# Editing a nanobody against a cystatin-B-like protein

The target is a cystatin-B-like protein from Polypteridae.

Target sequence: MAEVHGGWTAIKPADSNVKAICKEVRPDVEKRVGKSFEEFTPLQYTSLQKKGIDYWIKVHVGGEDSLHMKAHHSFGTFGEGTKIIIVDAKKSADELVPK

Starting nanobody, numbered sequentially: QVQLVESGGGLVQAGDSLRLSCAASGRTDNFLGAGWFRQALGKEREFVAVIYLISGRSYYTDSVKGRFTISRDNAKNTVYLQMNSLKPEDTAVYYCARGTSLRGKRYTRAEKYDYWGQGTQVTVSS

The two are predicted to dock like this:
């Protein structure tokens, strides 16, 4: 993947990996924001290679509302998984900009 | 929902190899990992191997390390277990499984897997 803006990849449509990540972390996101979403549809993402992989994901949650989420996917001796780092409330028109 | 079907089991002699297949149909893109478990007669189902579908990394129970290899073919939605240097103690019904939350040691715990195949018998004669 070509690197863009500080080593992040170009923005890509959600794929199988990001869909799996979003299903894994949805309960954690809902707990953090204090509500259950009727819709939780990953739309786009970018990623950054680190010790593991950082994902910056745009998730549509209904109407004109989206979340921009940073998630860290890590792996080690005893398996792998994804943790939520940042959850920002955004509008669907807002461009996905990693931070 | 996903449906899982194992195949490739059979009767072999010690030292032989077998390759098990786990074909998935339906919703196949929402899982963190795919695993194999086995259950010998009179024993509880035990962890054998897992492959994480994002990274392709694999983890094994100690008794099969170096002999068994889990792999995947994403185009066929199929996960494999190559079993080399088979021993009589490998005799069991082998089950494939898929899970969405397998962080840390959860990958060894059968109750953390959401979907299961029906199983395929592997019998290794001495």
């Amino acid at each position: 993947m070509a690197e863009v803006h500080g080593g992040w990849t170009a923005i890509k449509p959600a794929d199988s990996n990001v869909k799996a990540i979003c299903k894994e972390v949805r309960p954690d996101v809902e707990k953090r924001v204090g509500k259950s979403f009727e819709e939780f549809t990953p739309l786009q993402y970018t990623s950054l290679q680190k010790k593991g992989i950082d994902y910056w994901i745009k998730v549509h949650v209904g109407g004109e509302d989206s979340l921009h989420m940073k998630a860290h996917h890590s792996f080690g001796t005893f398996g792998e998984g994804t943790k939520i780092i940042i959850v920002d409330a955004k509008k669907s028109a807002d461009e996905l900009v990693p931070k | 929902q996903v449906q899982l079907v194992e195949s490739g089991g059979g009767l072999v002699q010690a030292g032989d190899s077998l390759r098990l297949s786990c074909a998935a149909s339906g919703r196949t893109d929402n899982f963190l990992g795919a695993g194999w478990f086995r259950q010998a007669l009179g024993k509880e189902r035990e962890f054998v191997a897992v492959i994480y579908l994002i990274s392709g990394r694999s983890y094994y129970t100690d008794s099969v390390k170096g002999r068994f290899t889990i792999s995947r073919d994403n185009a066929k939605n199929t996960v494999y277990l190559q079993m080399n240097s088979l021993k009589p103690e490998d005799t069991a019904v082998y089950y494939c499984a898929r899970g969405t939350s397998l962080r840390g040691k959860r990958y060894t715990r059968a109750e953390k897997y959401d979907y299961w195949g029906q199983g395929t018998q592997v019998t290794v004669s001495s």

All structures and binding outcomes here come from computation, and none has been measured.

## R103M

R103M, in CDR3, is predicted to be very harmful. The binder's R103 forms a salt bridge with target D28, lies against G81 and hydrogen-bonds to the T82 backbone. With methionine, the model cannot place the nanobody reliably. A greasy side chain probably suits this acidic, polar patch poorly.

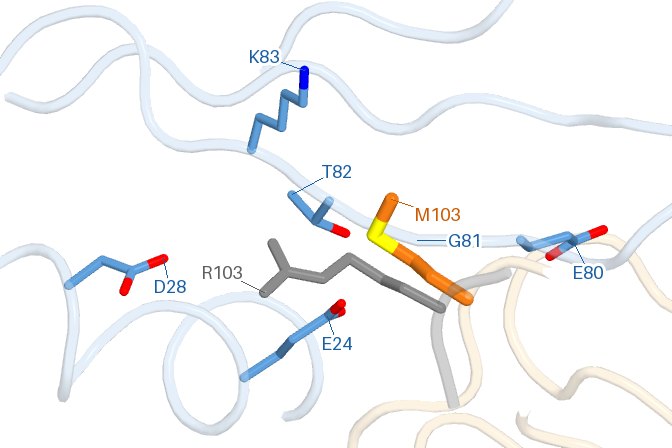
R103M beside target E24, D28, E80, G81, T82 and K83, with the old side chain gray, the new one orange and target residues blue. Dashes in these pictures mark polar contacts in a single prediction; the text counts only contacts that most of the models share.

## L32T

With L32T in CDR1, computed binding goes down. L32 only grazes target E24, H73, E80 and G81, yet the threonine variant has no dependable binding mode. Such light contacts explain little, though leucine's bulk may support the surrounding loops.

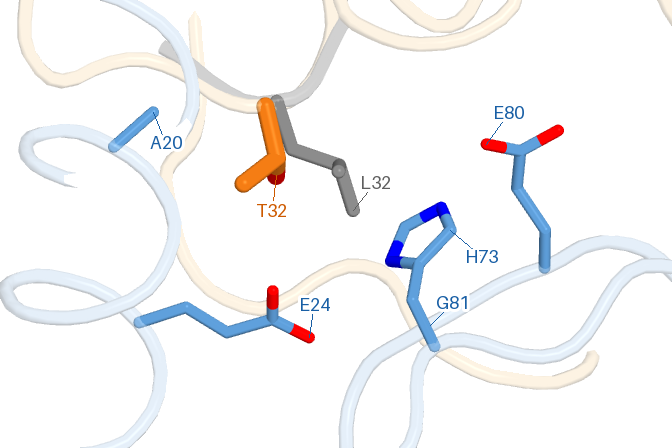
L32T with target A20, E24, H73, E80 and G81.

## I54H

I54H, in CDR2, is expected to hurt badly. I54 nestles against target N17 and I21 on the helix and H73 on a strand. Histidine leaves the complex poorly defined, perhaps because a flat, polar ring cannot fill that space as a branched hydrocarbon does.

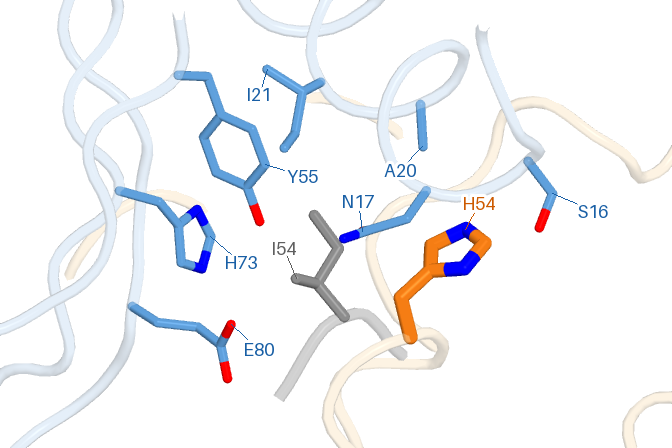
I54H among target S16, N17, A20, I21, Y55, H73 and E80.

## I54L

I54L sends computed binding sharply down. Isoleucine's packing against target N17, I21 and H73 gives way to an uncertain placement. Leucine is just as large and nonpolar but branches one carbon farther out, which suggests that the site reads shape closely.

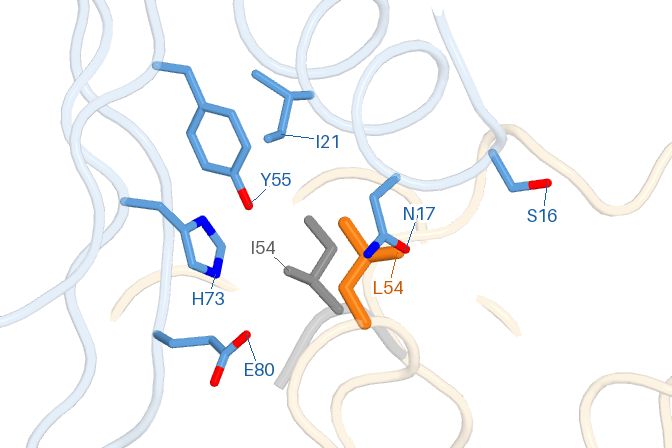
I54L laid onto the earlier design's pose, with target S16, N17, I21, Y55, H73 and E80.

## T100V

T100V, in CDR3, is predicted to be helpful, and this variant becomes the incumbent. Both residues rest against target K23, and the binder's R103 gains a salt bridge to target E24. Valine keeps threonine's shape with a methyl in place of the hydroxyl, plausibly a better partner for the hydrocarbon stem of lysine.

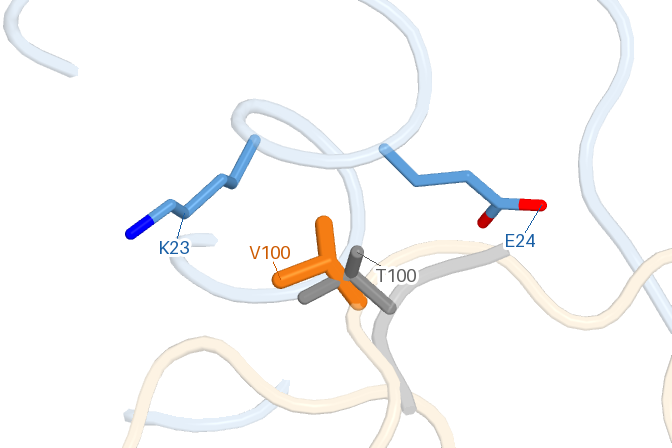
T100V next to target K23 and E24.

## Y52N and I54Q

Together, the CDR2 edits Y52N and I54Q are predicted to be very harmful. In the incumbent, Y52 covers target G79 and E80, while I54 meets N17, I21 and H73. With two polar amides, no convincing complex emerges. Lost packing is a likely cause, but the blame cannot be divided.

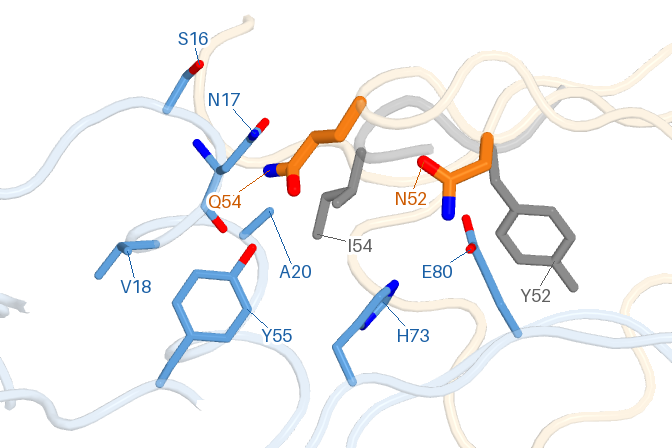
I54Q and Y52N laid onto the earlier design's pose, with target S16, N17, V18, A20, Y55, H73 and E80.

## Y52R

Y52R is expected to hurt. Arginine touches target E80 and hydrogen-bonds to its backbone, but gives up tyrosine's contact with G79. The binder's L32 and R57 pick up contacts, while Y59 loses its hold on target G76 and T77. These gains apparently cannot replace a ring lying against the glycine-rich stretch.

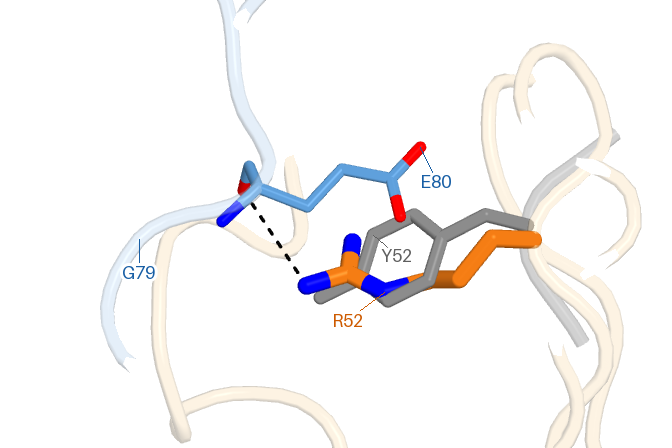
Y52R against target G79 and E80.

## Y52L

Computed binding goes down with Y52L. Leucine still reaches target G79 and E80, but the binder's Y59 stops packing against G76 and T77. Hydrophobicity alone seems insufficient: an aromatic ring at 52 may also help seat its neighbour.

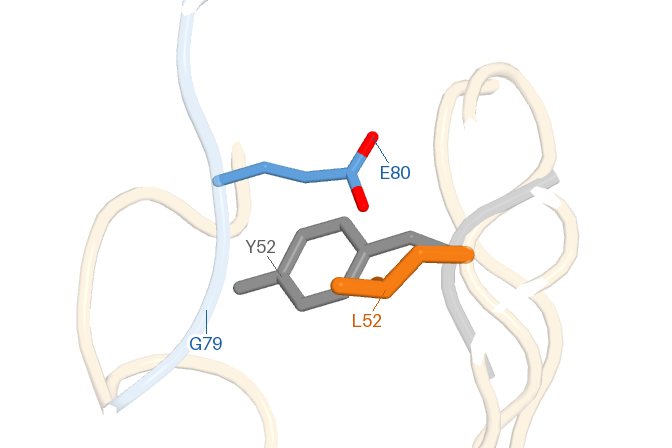
Y52L against target G79 and E80.

## I54R

I54R is predicted to be harmful. Arginine lies against target A20 instead of N17, I21 and H73. The binder's Y52 and R57 gain polar contacts with target E80, but V100 leaves K23 and R103 loses its bridge to E24. The long, charged side chain seems to be accommodated only by shifting the interface.

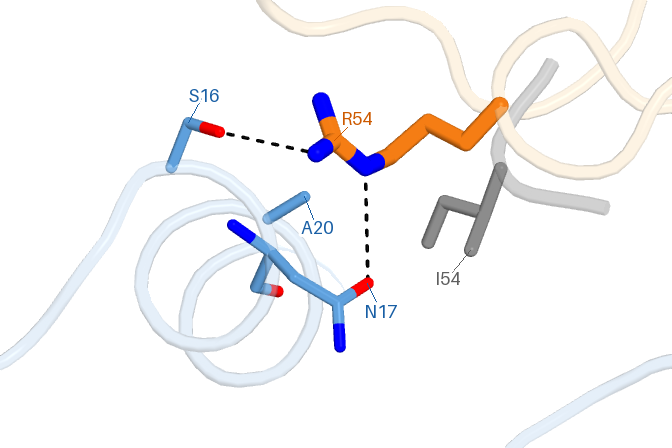
I54R with the old binder laid onto the new pose, near target S16, N17 and A20.

## I54L and Y107E

Pairing I54L with Y107E in CDR3 drives computed binding far down. I54 had packed against target N17, I21 and H73, and Y107 against G79; the variant cannot be positioned with confidence. I54L was very damaging alone, so this says little about glutamate at 107.

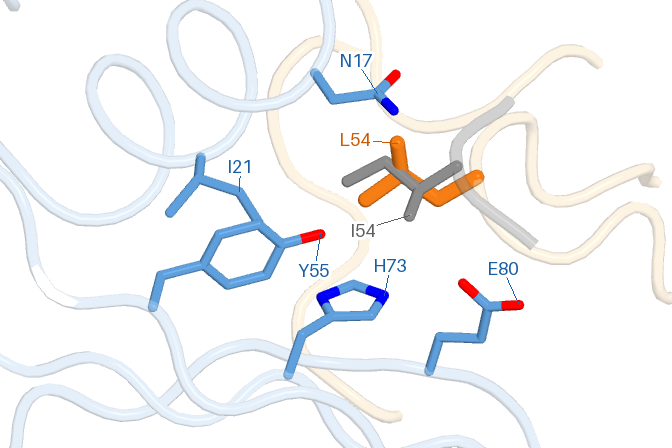
I54L amid target N17, I21, Y55, H73 and E80.

## L53F

L53F, in CDR2, is expected to help, and it joins T100V in the incumbent. Leucine and phenylalanine alike only brush target N17, so the contacts do not explain the gain. The ring might steady the loop that presents the binder's I54.

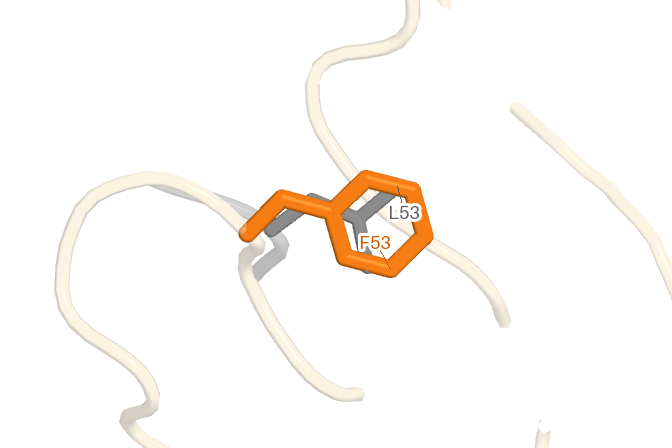
L53F, with no target residue near enough to be drawn.

## Y52R and Y59W

The CDR2 pair Y52R and Y59W is predicted to be very harmful. R52 again trades target G79 for a hydrogen bond to the E80 backbone. Y59 had hydrogen-bonded to the target's G76 backbone and touched G79, whereas W59 merely skims E80. The binder's Y107 also leaves G79, although L32 and S101 gain helix contacts. Loosening the grip on the target loop probably costs more than those return, though tryptophan's own share is unknown.

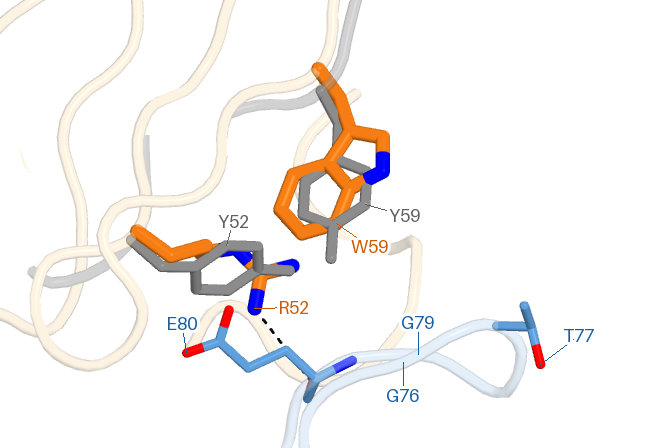
Y52R and Y59W with target G76, T77, G79 and E80.

## N30S

N30S, in CDR1, is predicted to be harmless but brings no gain, so the incumbent stays. Asparagine touches target K19 and K23, and serine only K19. The contact with K23 from this position appears dispensable.

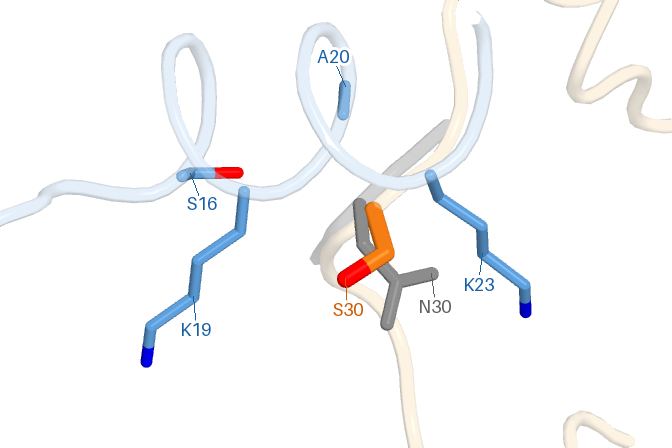
N30S near target S16, K19, A20 and K23.

## R103K

R103K leaves computed binding about level and is not carried forward. Arginine bridges to target E24 and D28 and touches G81. Lysine keeps only the D28 bridge but hydrogen-bonds to the T82 backbone, while the binder's V100 gains contact with E24. Either basic side chain seems to suit this acidic patch.

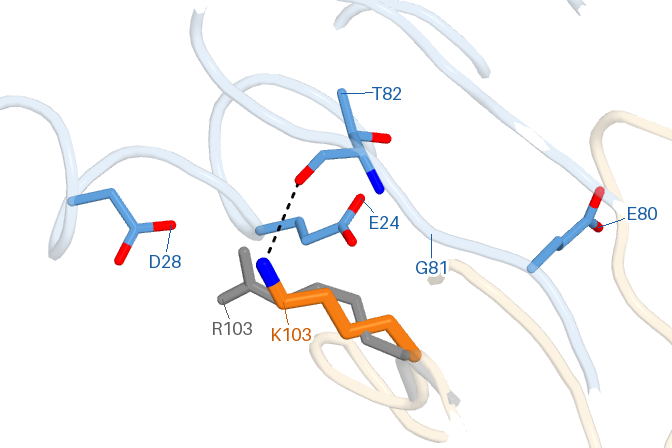
R103K with target E24, D28, E80, G81 and T82.

## N30G and Y52F

With N30G and Y52F together, computed binding goes up, and both enter the incumbent. G30 gives up asparagine's contacts with target K19 and K23 and hydrogen-bonds to S16 through its backbone. F52 stays on target E80 but leaves G79, where the binder's Y59 now makes a backbone hydrogen bond while also packing against F78. V100 gains target E24, as R103 loses its bridge there and Y107 loses G79.

Glycine may let CDR1 settle closer, and dropping the hydroxyl at 52 may give Y59 room. Neither edit is tested alone, so the credit belongs to the pair.

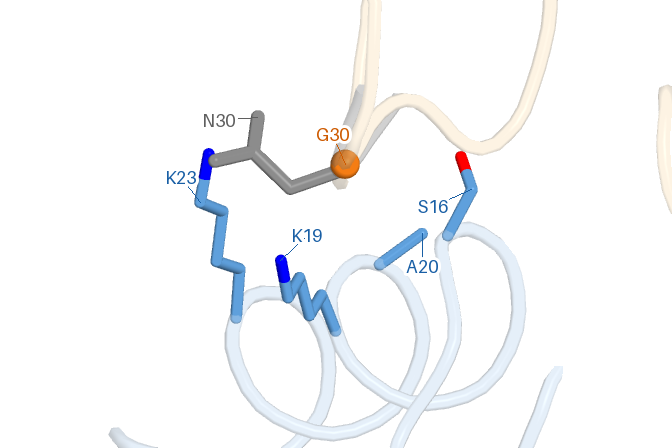
N30G near target S16, K19, A20 and K23.

## F52Y and A110P

F52Y combined with A110P in CDR3 is expected to hurt. The restored tyrosine regains target G79, as does the binder's Y107, and R103 bridges to E24 again. However, Y59 and Y107 lose their hydrogen bonds to the target backbone at G79 and F78, respectively. That fits a preference for phenylalanine, but proline could also distort CDR3, even though position 110 makes no lasting target contact with either residue.

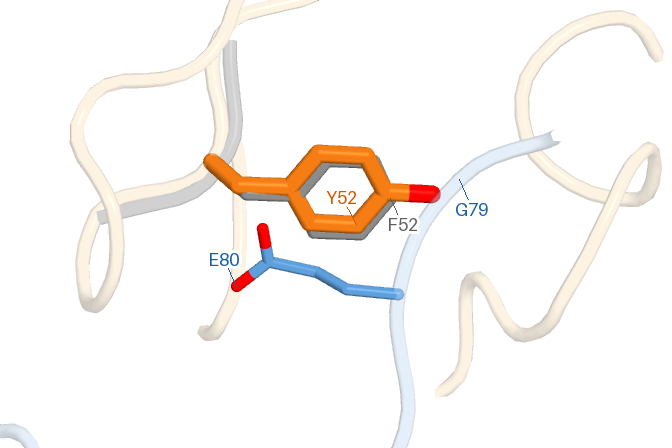
F52Y against target G79 and E80.

## I54L and L102M

I54L with the CDR3 edit L102M is predicted to be very harmful. Leucine keeps isoleucine's target partners, N17, I21 and H73, and position 102 remains peripheral. The binder's R103 regains target E24 and Y107 regains G79, but Y59 loses its F78 packing and G79 hydrogen bond, and Y107 its bond to F78. Given its earlier effect, I54L is the likelier cause: touching the same residues need not mean fitting them equally well.

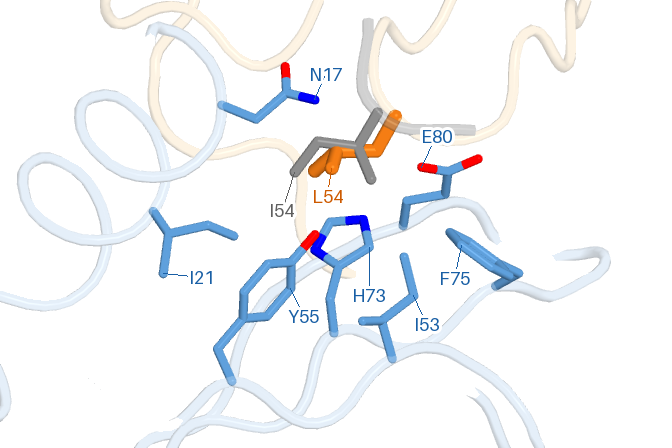
I54L among target N17, I21, I53, Y55, H73, F75 and E80.

## R103H

R103H is predicted to be harmless, with no benefit, and the incumbent keeps arginine. Histidine loses the salt bridge to target D28 and the T82 hydrogen bond, and only grazes E24, E80 and G81. The bridge is therefore not essential in this background. Polarity may be what separates the tolerated residues from methionine, although that edit was made in the starting design.

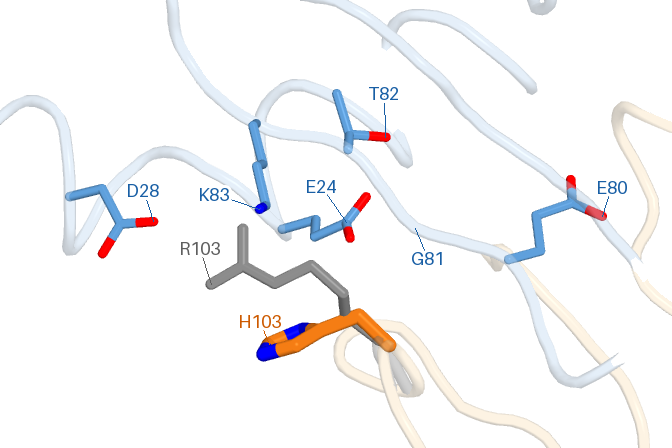
R103H with target E24, D28, E80, G81, T82 and K83.

## R57D

Computed binding goes down with R57D in CDR2. Arginine lies against target F75, whereas aspartate loses that contact and brings a negative charge close to E80. The binder's F52 and Y107 gain target G79, but Y59 loses its F78 packing and G79 hydrogen bond, and R103 its bond to T82. Repulsion and lost packing probably both contribute.

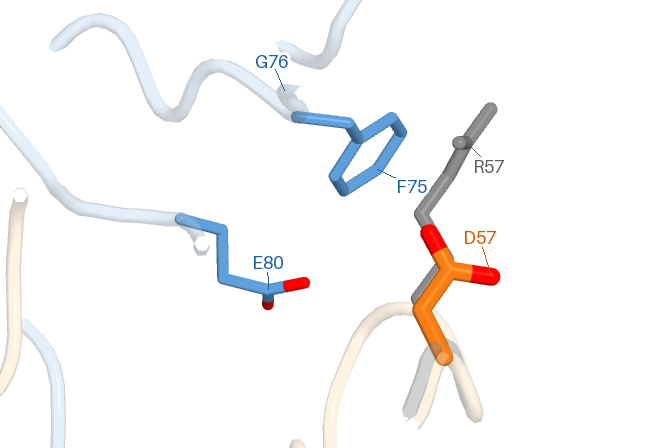
R57D near target F75, G76 and E80.

## The resulting design

The best design carries N30G, Y52F, L53F and T100V. It is predicted to bind far better than the starting nanobody, with a confidently modelled interface.

Final sequence: QVQLVESGGGLVQAGDSLRLSCAASGRTDGFLGAGWFRQALGKEREFVAVIFFISGRSYYTDSVKGRFTISRDNAKNTVYLQMNSLKPEDTAVYYCARGVSLRGKRYTRAEKYDYWGQGTQVTVSS

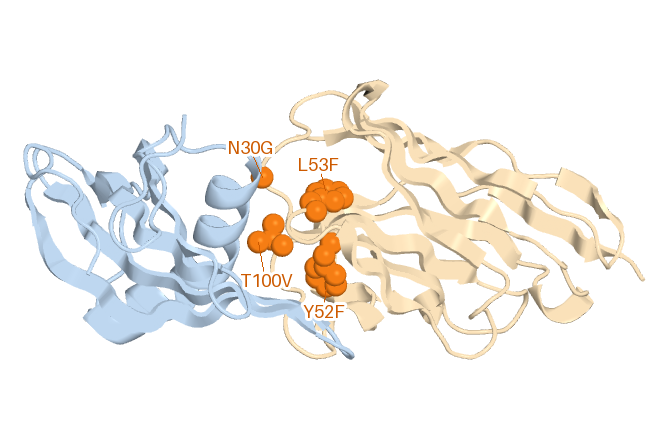
The whole final complex, with the target pale blue, the binder pale orange and the side chains that differ from the start as orange spheres.

## What this target wants from a binder

The predictions favor a binder that spans the target helix from S16 to D28 and the stretch from H73 to T82. Between them, binder position 54 wants isoleucine against target N17, I21 and H73. Every replacement tried is expected to weaken binding, even leucine.

Along the target loop, the models favor an aromatic ring at binder position 52, with phenylalanine in the best combination. Y59 and Y107 provide packing and hydrogen bonds to the target backbone, though neither is edited alone. The binder's S55 hydrogen-bonds to target E80, and R57 covers F75.

Along the helix, the binder's D29 pairs with target K19, and a small nonpolar valine at 100 suits K23 and E24. Position 30 can be small, with glycine favored alongside F52. Position 103, near target D28, accepts arginine, lysine or histidine. At the margins of the interface, L32 and F53 are worth keeping despite their faint contacts.

The predictions argue against methionine at binder position 103, threonine at 32, non-aromatic residues at 52, aspartate at 57 beside target E80, and above all a change of shape at 54.